Scientist: The target is a bacterial Asn/Gln amidotransferase domain-containing protein, with this sequence: MNIAEKIEKDFLQAYKEKAQDIVSILRVVKAQLKNKRIELGKDLTDDDIIAVLRSQTKQIKEALEQFRQGGRDDLAGSAEREIEIIDSYLPKMMDESEVEKIVADVISKMGSVSKSDMGKVMGSVMGVLKGKADGTVVKKAVEKLLV

The starting design is an 87-residue minibinder: SDEALAFLKSLKRSLKRLYKAAKAGKISVKKAARRVRKLEKRADRVLARYDDDDEDVQEIKDLAFAHITLTQRKLAVLQARGGDDDD

Structure prediction before any mutation:
Amino acid sequence: MNIAEKIEKDFLQAYKEKAQDIVSILRVVKAQLKNKRIELGKDLTDDDIIAVLRSQTKQIKEALEQFRQGGRDDLAGSAEREIEIIDSYLPKMMDESEVEKIVADVISKMGSVSKSDMGKVMGSVMGVLKGKADGTVVKKAVEKLLV
Amino acid sequence: SDEALAFLKSLKRSLKRLYKAAKAGKISVKKAARRVRKLEKRADRVLARYDDDDEDVQEIKDLAFAHITLTQRKLAVLQARGGDDDD
């Protein structure tokens, strides 16, 4: 299920359950995605959708700062919840520490490997990570952990 | 329908006018927010007349309420920055 399908599914569920805060948040998300589709003149890729969601989150964070500076904790709380909901659609990347743990585990399971096995090790690690980590971060971790 | 689309266009103009007036200080932010809430209730009444199963109508409803929500957020930011208490 791609990001657009998940958003639509969640909107319909929230609408049926009368979860009006989620309905309102997702209506804005859907409107921004429609505006982007019209701007680009094509159906949105997942990368296009991610960019729209990050832009929307940035705008909400700017409003959040204003609410906090103005002492409006009620509005700040609502903005924080909106950010949390939108972030749930965004992919998470593993940090270097998490990648290193997985690389160490893969190397351990491969037995006796050396730097001449870099390609073999990289292939195994990338297969385990399935795109959850940046290839540069993975390569750095493998280089660090191979002797 | 053409009627629902005309309502959406009129609503967008009213929302834009209210925000601009509040930003310029021509009306208080609290007064603008009350008028936006009245527009929200009117949108509920007017758009309830149309079939939810019509995909075009559902899209118009979603856009109408999205614009209302975005305007309410912009007014809330003005209120938080300026502390507009003159009503």

Where do they meet?

Colleague: The binder's third helix lies across a mostly helical site. At one end, binder E59 and D62 form salt bridges with target R27, K30 and K34. In the middle, binder A66, T69 and L70 cover target V28. Farther along, binder R73 pairs with target E82, while binder A76, V77 and A80 gather around target F67. All structures and outcomes here are model predictions, untested by experiment. Each round makes replacements in the best binder so far, the reference, and is compared with it.

Scientist: What happens with L70Y and Q79A together?

Colleague: The pair scores far below the reference. Binder L70 rests against target V28, whereas tyrosine finds no lasting partner. Alanine at 79 also gives up a faint contact with target R72, so this round cannot apportion the blame.

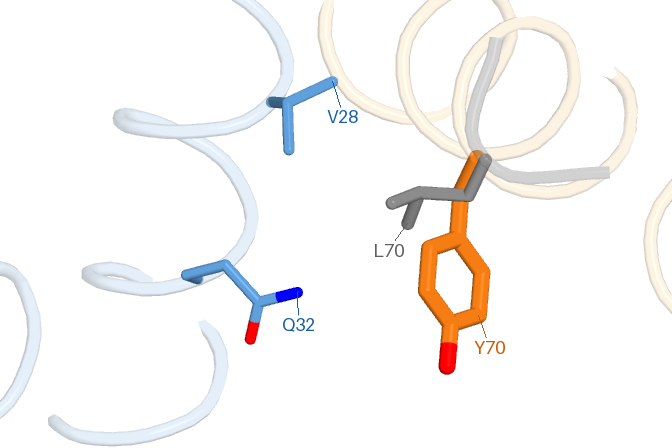
L70Y beside target V28 and Q32, with the old side chain gray, the new one orange and target residues blue. Each close-up shows one of several predicted models, with close polar atoms joined by dashes; the text follows the consensus of the predictions, so the two can differ.

Scientist: What about D62F, in the same helix?

Colleague: It is predicted to be strongly deleterious. The aspartate pairs with target R27 and K30, salt bridges that phenylalanine cannot make. The variant cannot be placed reliably on the target, which suggests those charges help anchor the helix.

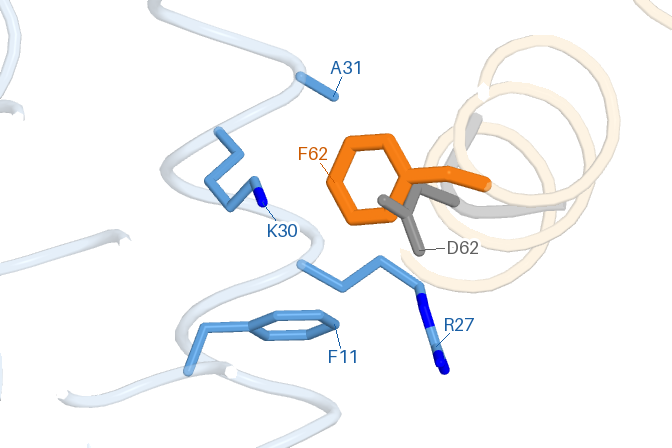
D62F with target F11, R27, K30 and A31.

Scientist: And D52W, in a binder loop?

Colleague: That ranks worse. Aspartate only grazes target Y15, while tryptophan settles against it, and binder R81 gains a hydrogen bond to target Q66. These added contacts don't explain the decline.

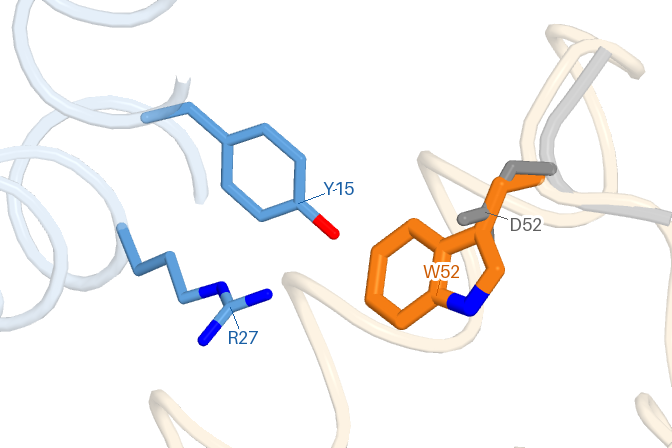
D52W with target Y15 and R27.

Scientist: How does L70F do alone?

Colleague: It is far inferior by the score. Like tyrosine, phenylalanine loses the contact with target V28, and binder D62 again stops packing against target R27. Being hydrophobic seems insufficient here: branched leucine probably fits against the valine in a way a flat ring cannot.

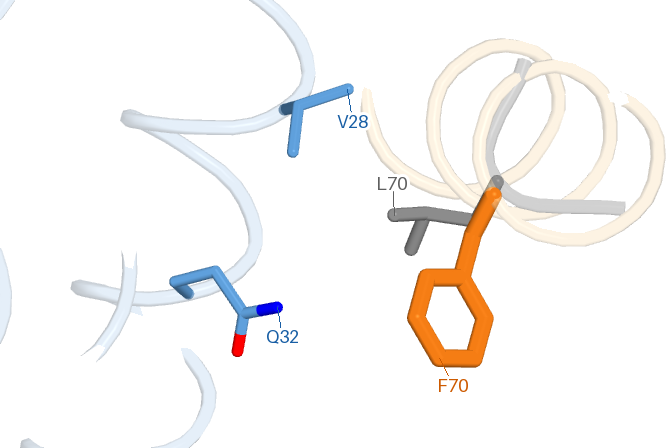
L70F with target V28 and Q32.

Scientist: Suppose D52M is combined with A80N.

Colleague: The prediction is very harmful. Methionine stays clear of the target. Binder A80 sits against target F67, but asparagine only brushes that ring and nearby Q66 and R72, while binder V77 loses target Q66. A polar amide may suit the aromatic surface poorly, though either replacement could contribute.

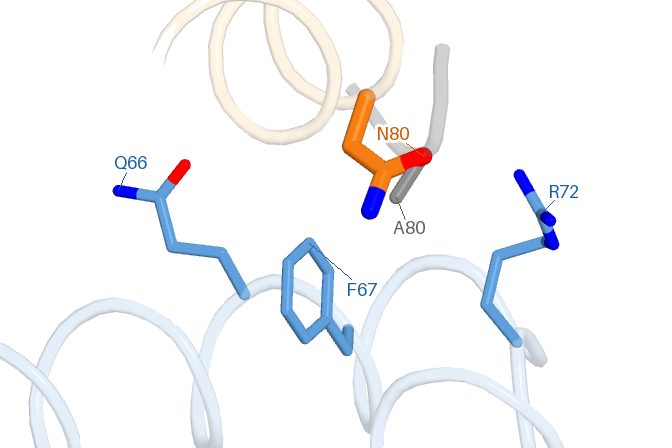
A80N with target Q66, F67 and R72.

Scientist: What if L70F comes with R73Y?

Colleague: This variant ranks much worse, and its position on the target is uncertain. Tyrosine cannot reproduce binder R73's salt bridge to target E82. However, L70F is already costly alone, so the arginine's own worth remains unclear.

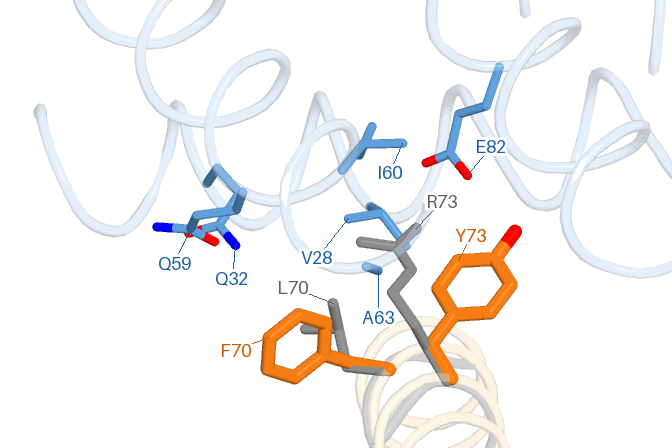
R73Y and L70F, laid onto the earlier design's pose, with target V28, Q32, Q59, I60, A63 and E82.

Scientist: How does L70H compare with the reference?

Colleague: It scores below it, though less severely than the larger rings. Binder R73 picks up target A63, but histidine also fails to hold target V28. Every ring tried at 70 points to a preference for leucine's shape.

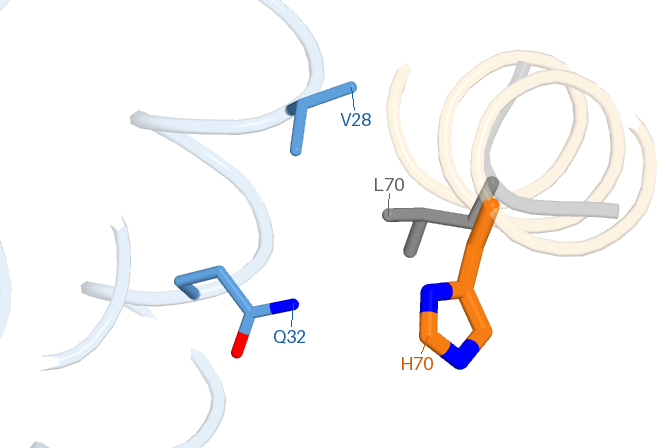
L70H with target V28 and Q32.

Scientist: What comes of L63F with V77Y?

Colleague: Together they are predicted to be highly deleterious. Phenylalanine keeps leucine's contacts with target A31 and K34. Tyrosine keeps target A63 and Q66 but loses F67, and binder R81 slips off target Q66, although binder Q79 gains a hydrogen bond to target R72. Excess bulk at 77 is a plausible cause, but neither replacement is isolated.

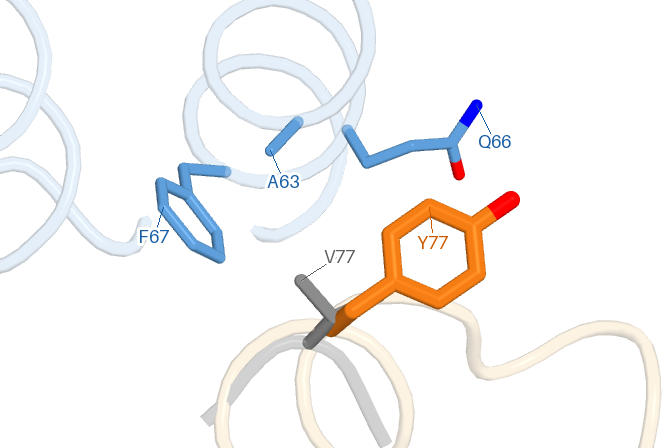
V77Y with target A63, Q66 and F67.

Scientist: And E59Y with A76G?

Colleague: This pair scores above the reference and takes its place. Binder 59 trades its salt bridge with target K34 for a ring lying against K34 and I38, plus a hydrogen bond to target N35. Tyrosine may suit that mix of hydrocarbon and polar groups. Glycine at 76 largely lets go of target F67. Elsewhere, binder R73 reaches target A63 and binder Q79 hydrogen-bonds to target R72, while binder L63 loosens from target A31 and K34. This round alone cannot divide the credit.

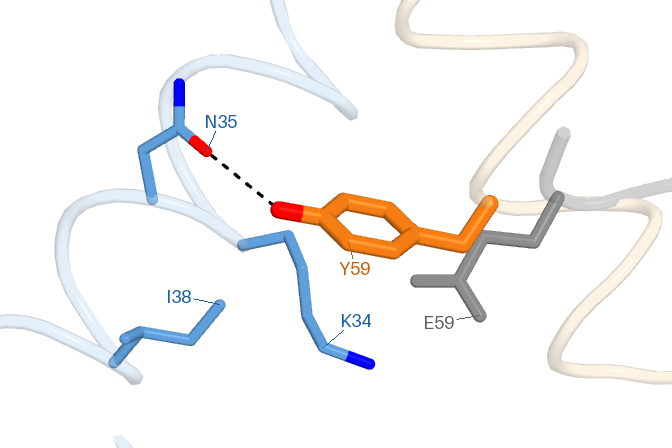
E59Y with target K34, N35 and I38.

Scientist: From that reference, what do Y59E and F65N do?

Colleague: They rank far worse. Glutamate restores the salt bridge to target K34 but gives up I38 and N35. Binder F65 leans on target R27, which asparagine hardly reaches, and binder D62 loses its bridge to target K30. Losing either ring could matter.

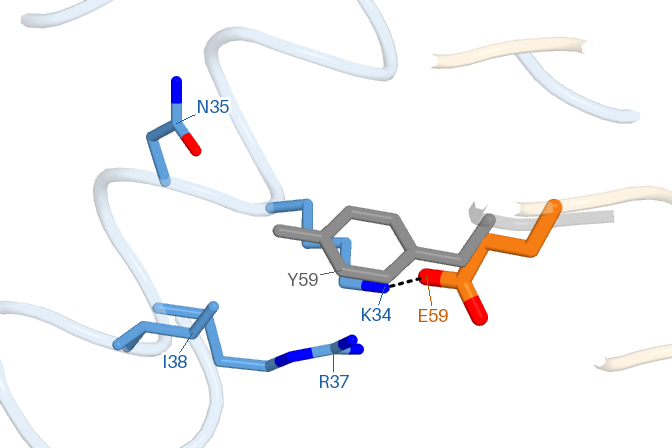
Y59E with target K34, N35, R37 and I38.

Scientist: How about F65E with R81T?

Colleague: By the score, that is greatly inferior. Glutamate still touches target R27 and adds a hydrogen bond to target S24, while threonine keeps arginine's contact with target Q66. But binder L70 comes away from target V28. Phenylalanine may support the helix's placement better, although it is never replaced alone.

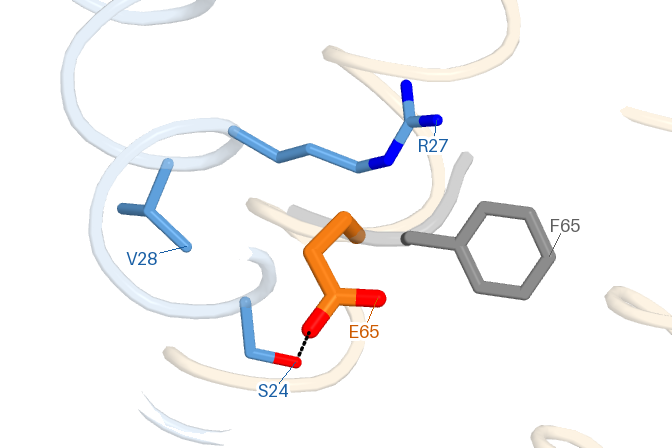
F65E with target S24, R27 and V28.

Scientist: What does L63H do?

Colleague: It is predicted to be beneficial and becomes the reference. By now the leucine only skims target A31 and N35. Histidine nestles against target A31, K34 and N35, hydrogen-bonding to A31's backbone and to N35. Binder Y59 gives up its own bond to N35, and binder D62 gains contact with target A31. A compact ring with polar nitrogens seems to both fill this spot and satisfy its polar groups.

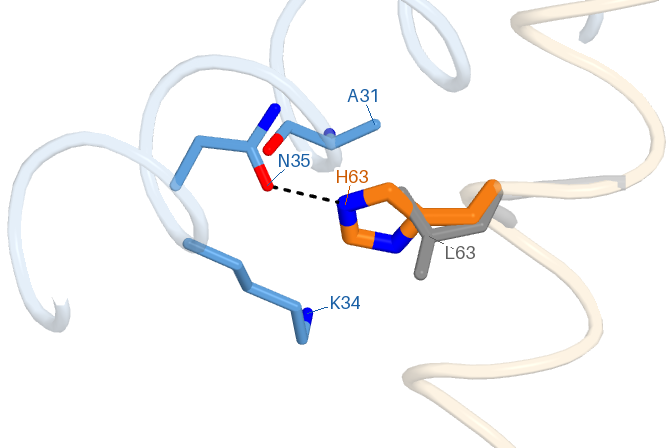
L63H with target A31, K34 and N35.

Scientist: What if G76A puts the alanine back?

Colleague: The prediction is neutral, so glycine stays. Alanine meets target F67 and L75 more fully, with no clear benefit. That suggests the earlier gain came mainly from E59Y, although the background now includes binder H63.

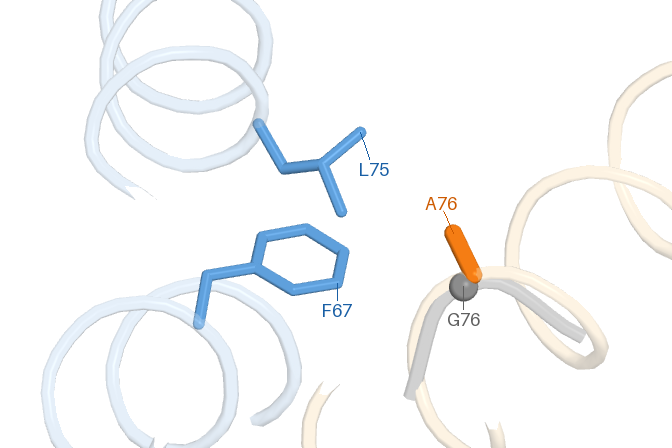
G76A with target F67 and L75.

Scientist: And D62L together with R73I?

Colleague: They score far below the reference, and the binder adopts a different pose. The replacements remove binder D62's salt bridges to target R27, K30 and K34, and binder R73's to target E82. Leucine ends up among target I60, F67, S78, A79 and E82, with isoleucine against target Q66. The charges probably help set the helix's position, since hydrophobic side chains are less selective about their partners.

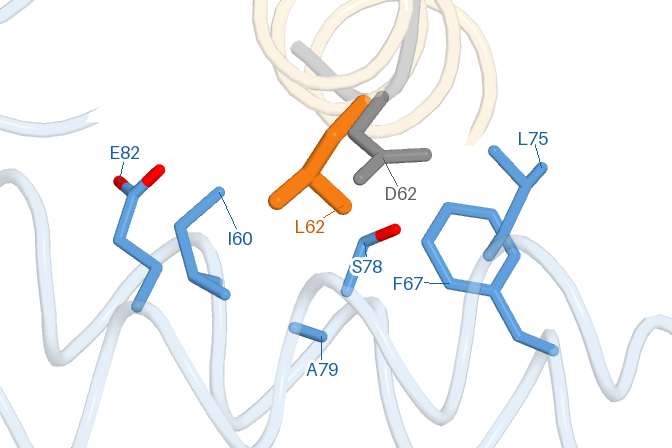
D62L, with the old binder laid onto the new pose, among target I60, F67, L75, S78, A79 and E82.

Scientist: How does D52A fare in the loop?

Colleague: It is predicted to be harmless but no help, so the aspartate stays. Its faint contact with target Y15 disappears at no apparent cost, so this position seems to contribute little to the interface.

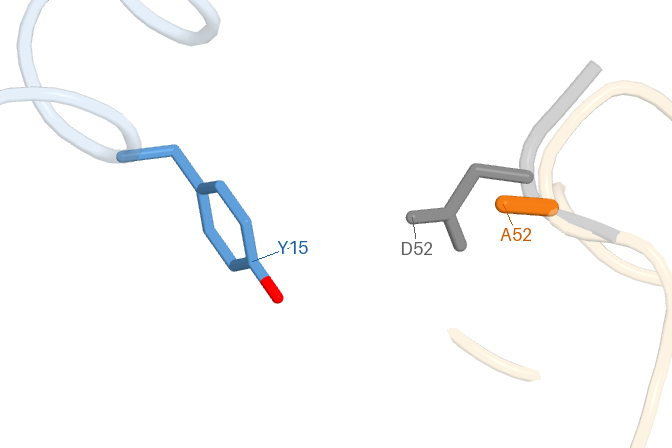
D52A with target Y15.

Scientist: What about D62V by itself?

Colleague: It ranks much worse. Valine lies against target R27, K30 and A31 but cannot form salt bridges. Binder H63 also loses its bond to target A31's backbone and its packing with target N35, and a new hydrogen bond from binder T69 to target S24 doesn't compensate. With phenylalanine and leucine, this suggests that the basic cluster needs a negative charge opposite it.

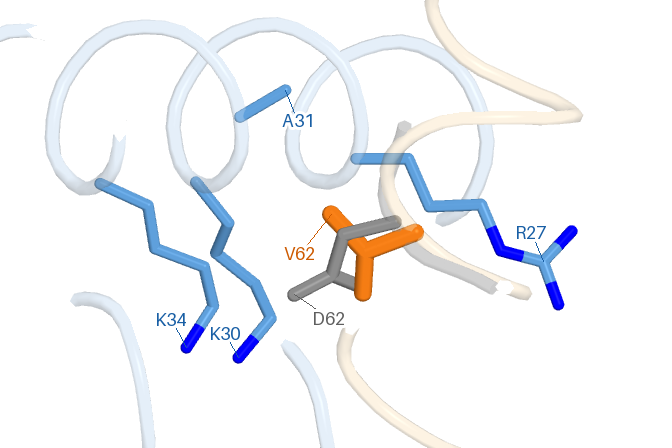
D62V with target R27, K30, A31 and K34.

Scientist: And A80L?

Colleague: That replacement is predicted to be harmful. Leucine keeps alanine's contacts with target F67 and R72 and adds Q66, but binder V77 loses Q66, just as in the asparagine variant. A larger side chain here may crowd its neighbor off the target.

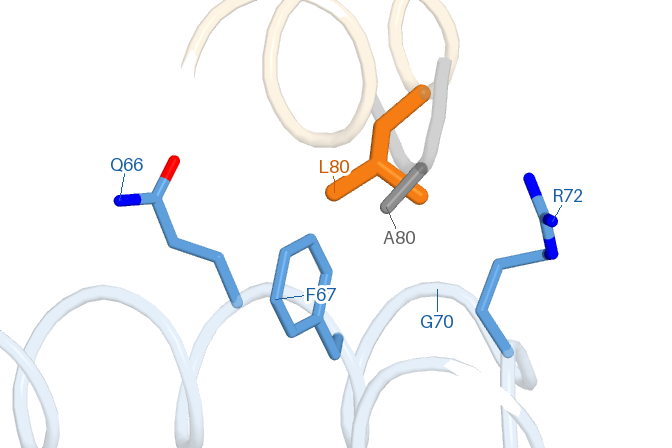
A80L with target Q66, F67, G70 and R72.

Scientist: Which design comes out best overall?

Colleague: The one carrying E59Y, L63H and A76G. It scores far above the start, with a confidently predicted interface: SDEALAFLKSLKRSLKRLYKAAKAGKISVKKAARRVRKLEKRADRVLARYDDDDEDVQYIKDHAFAHITLTQRKLGVLQARGGDDDD

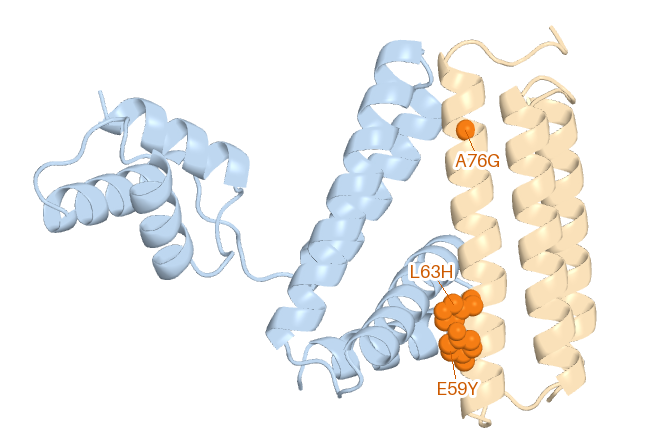
The whole final complex, with the target pale blue, the binder pale orange and side chains that differ from the start as orange spheres.

Scientist: So what does this target want from a binder?

Colleague: The predictions favor one helix spanning the site, with aspartate at binder 62 facing target R27, K30 and K34. Beside it, they favor histidine at binder 63, hydrogen-bonding to target A31 and N35, and probably tyrosine at binder 59, covering target K34 and I38. Leucine at binder 70 suits target V28, and a small alanine at binder 80 suits target F67.

Binder F65 against target R27, binder R73 paired with target E82, and binder V77 against target F67 look worth keeping, though they are only changed alongside other positions. Binder 76 accepts glycine or alanine. The predictions argue against hydrophobic replacements at binder 62, rings at 70, extra bulk at 80 and tryptophan at 52, even where the new side chain adds contact.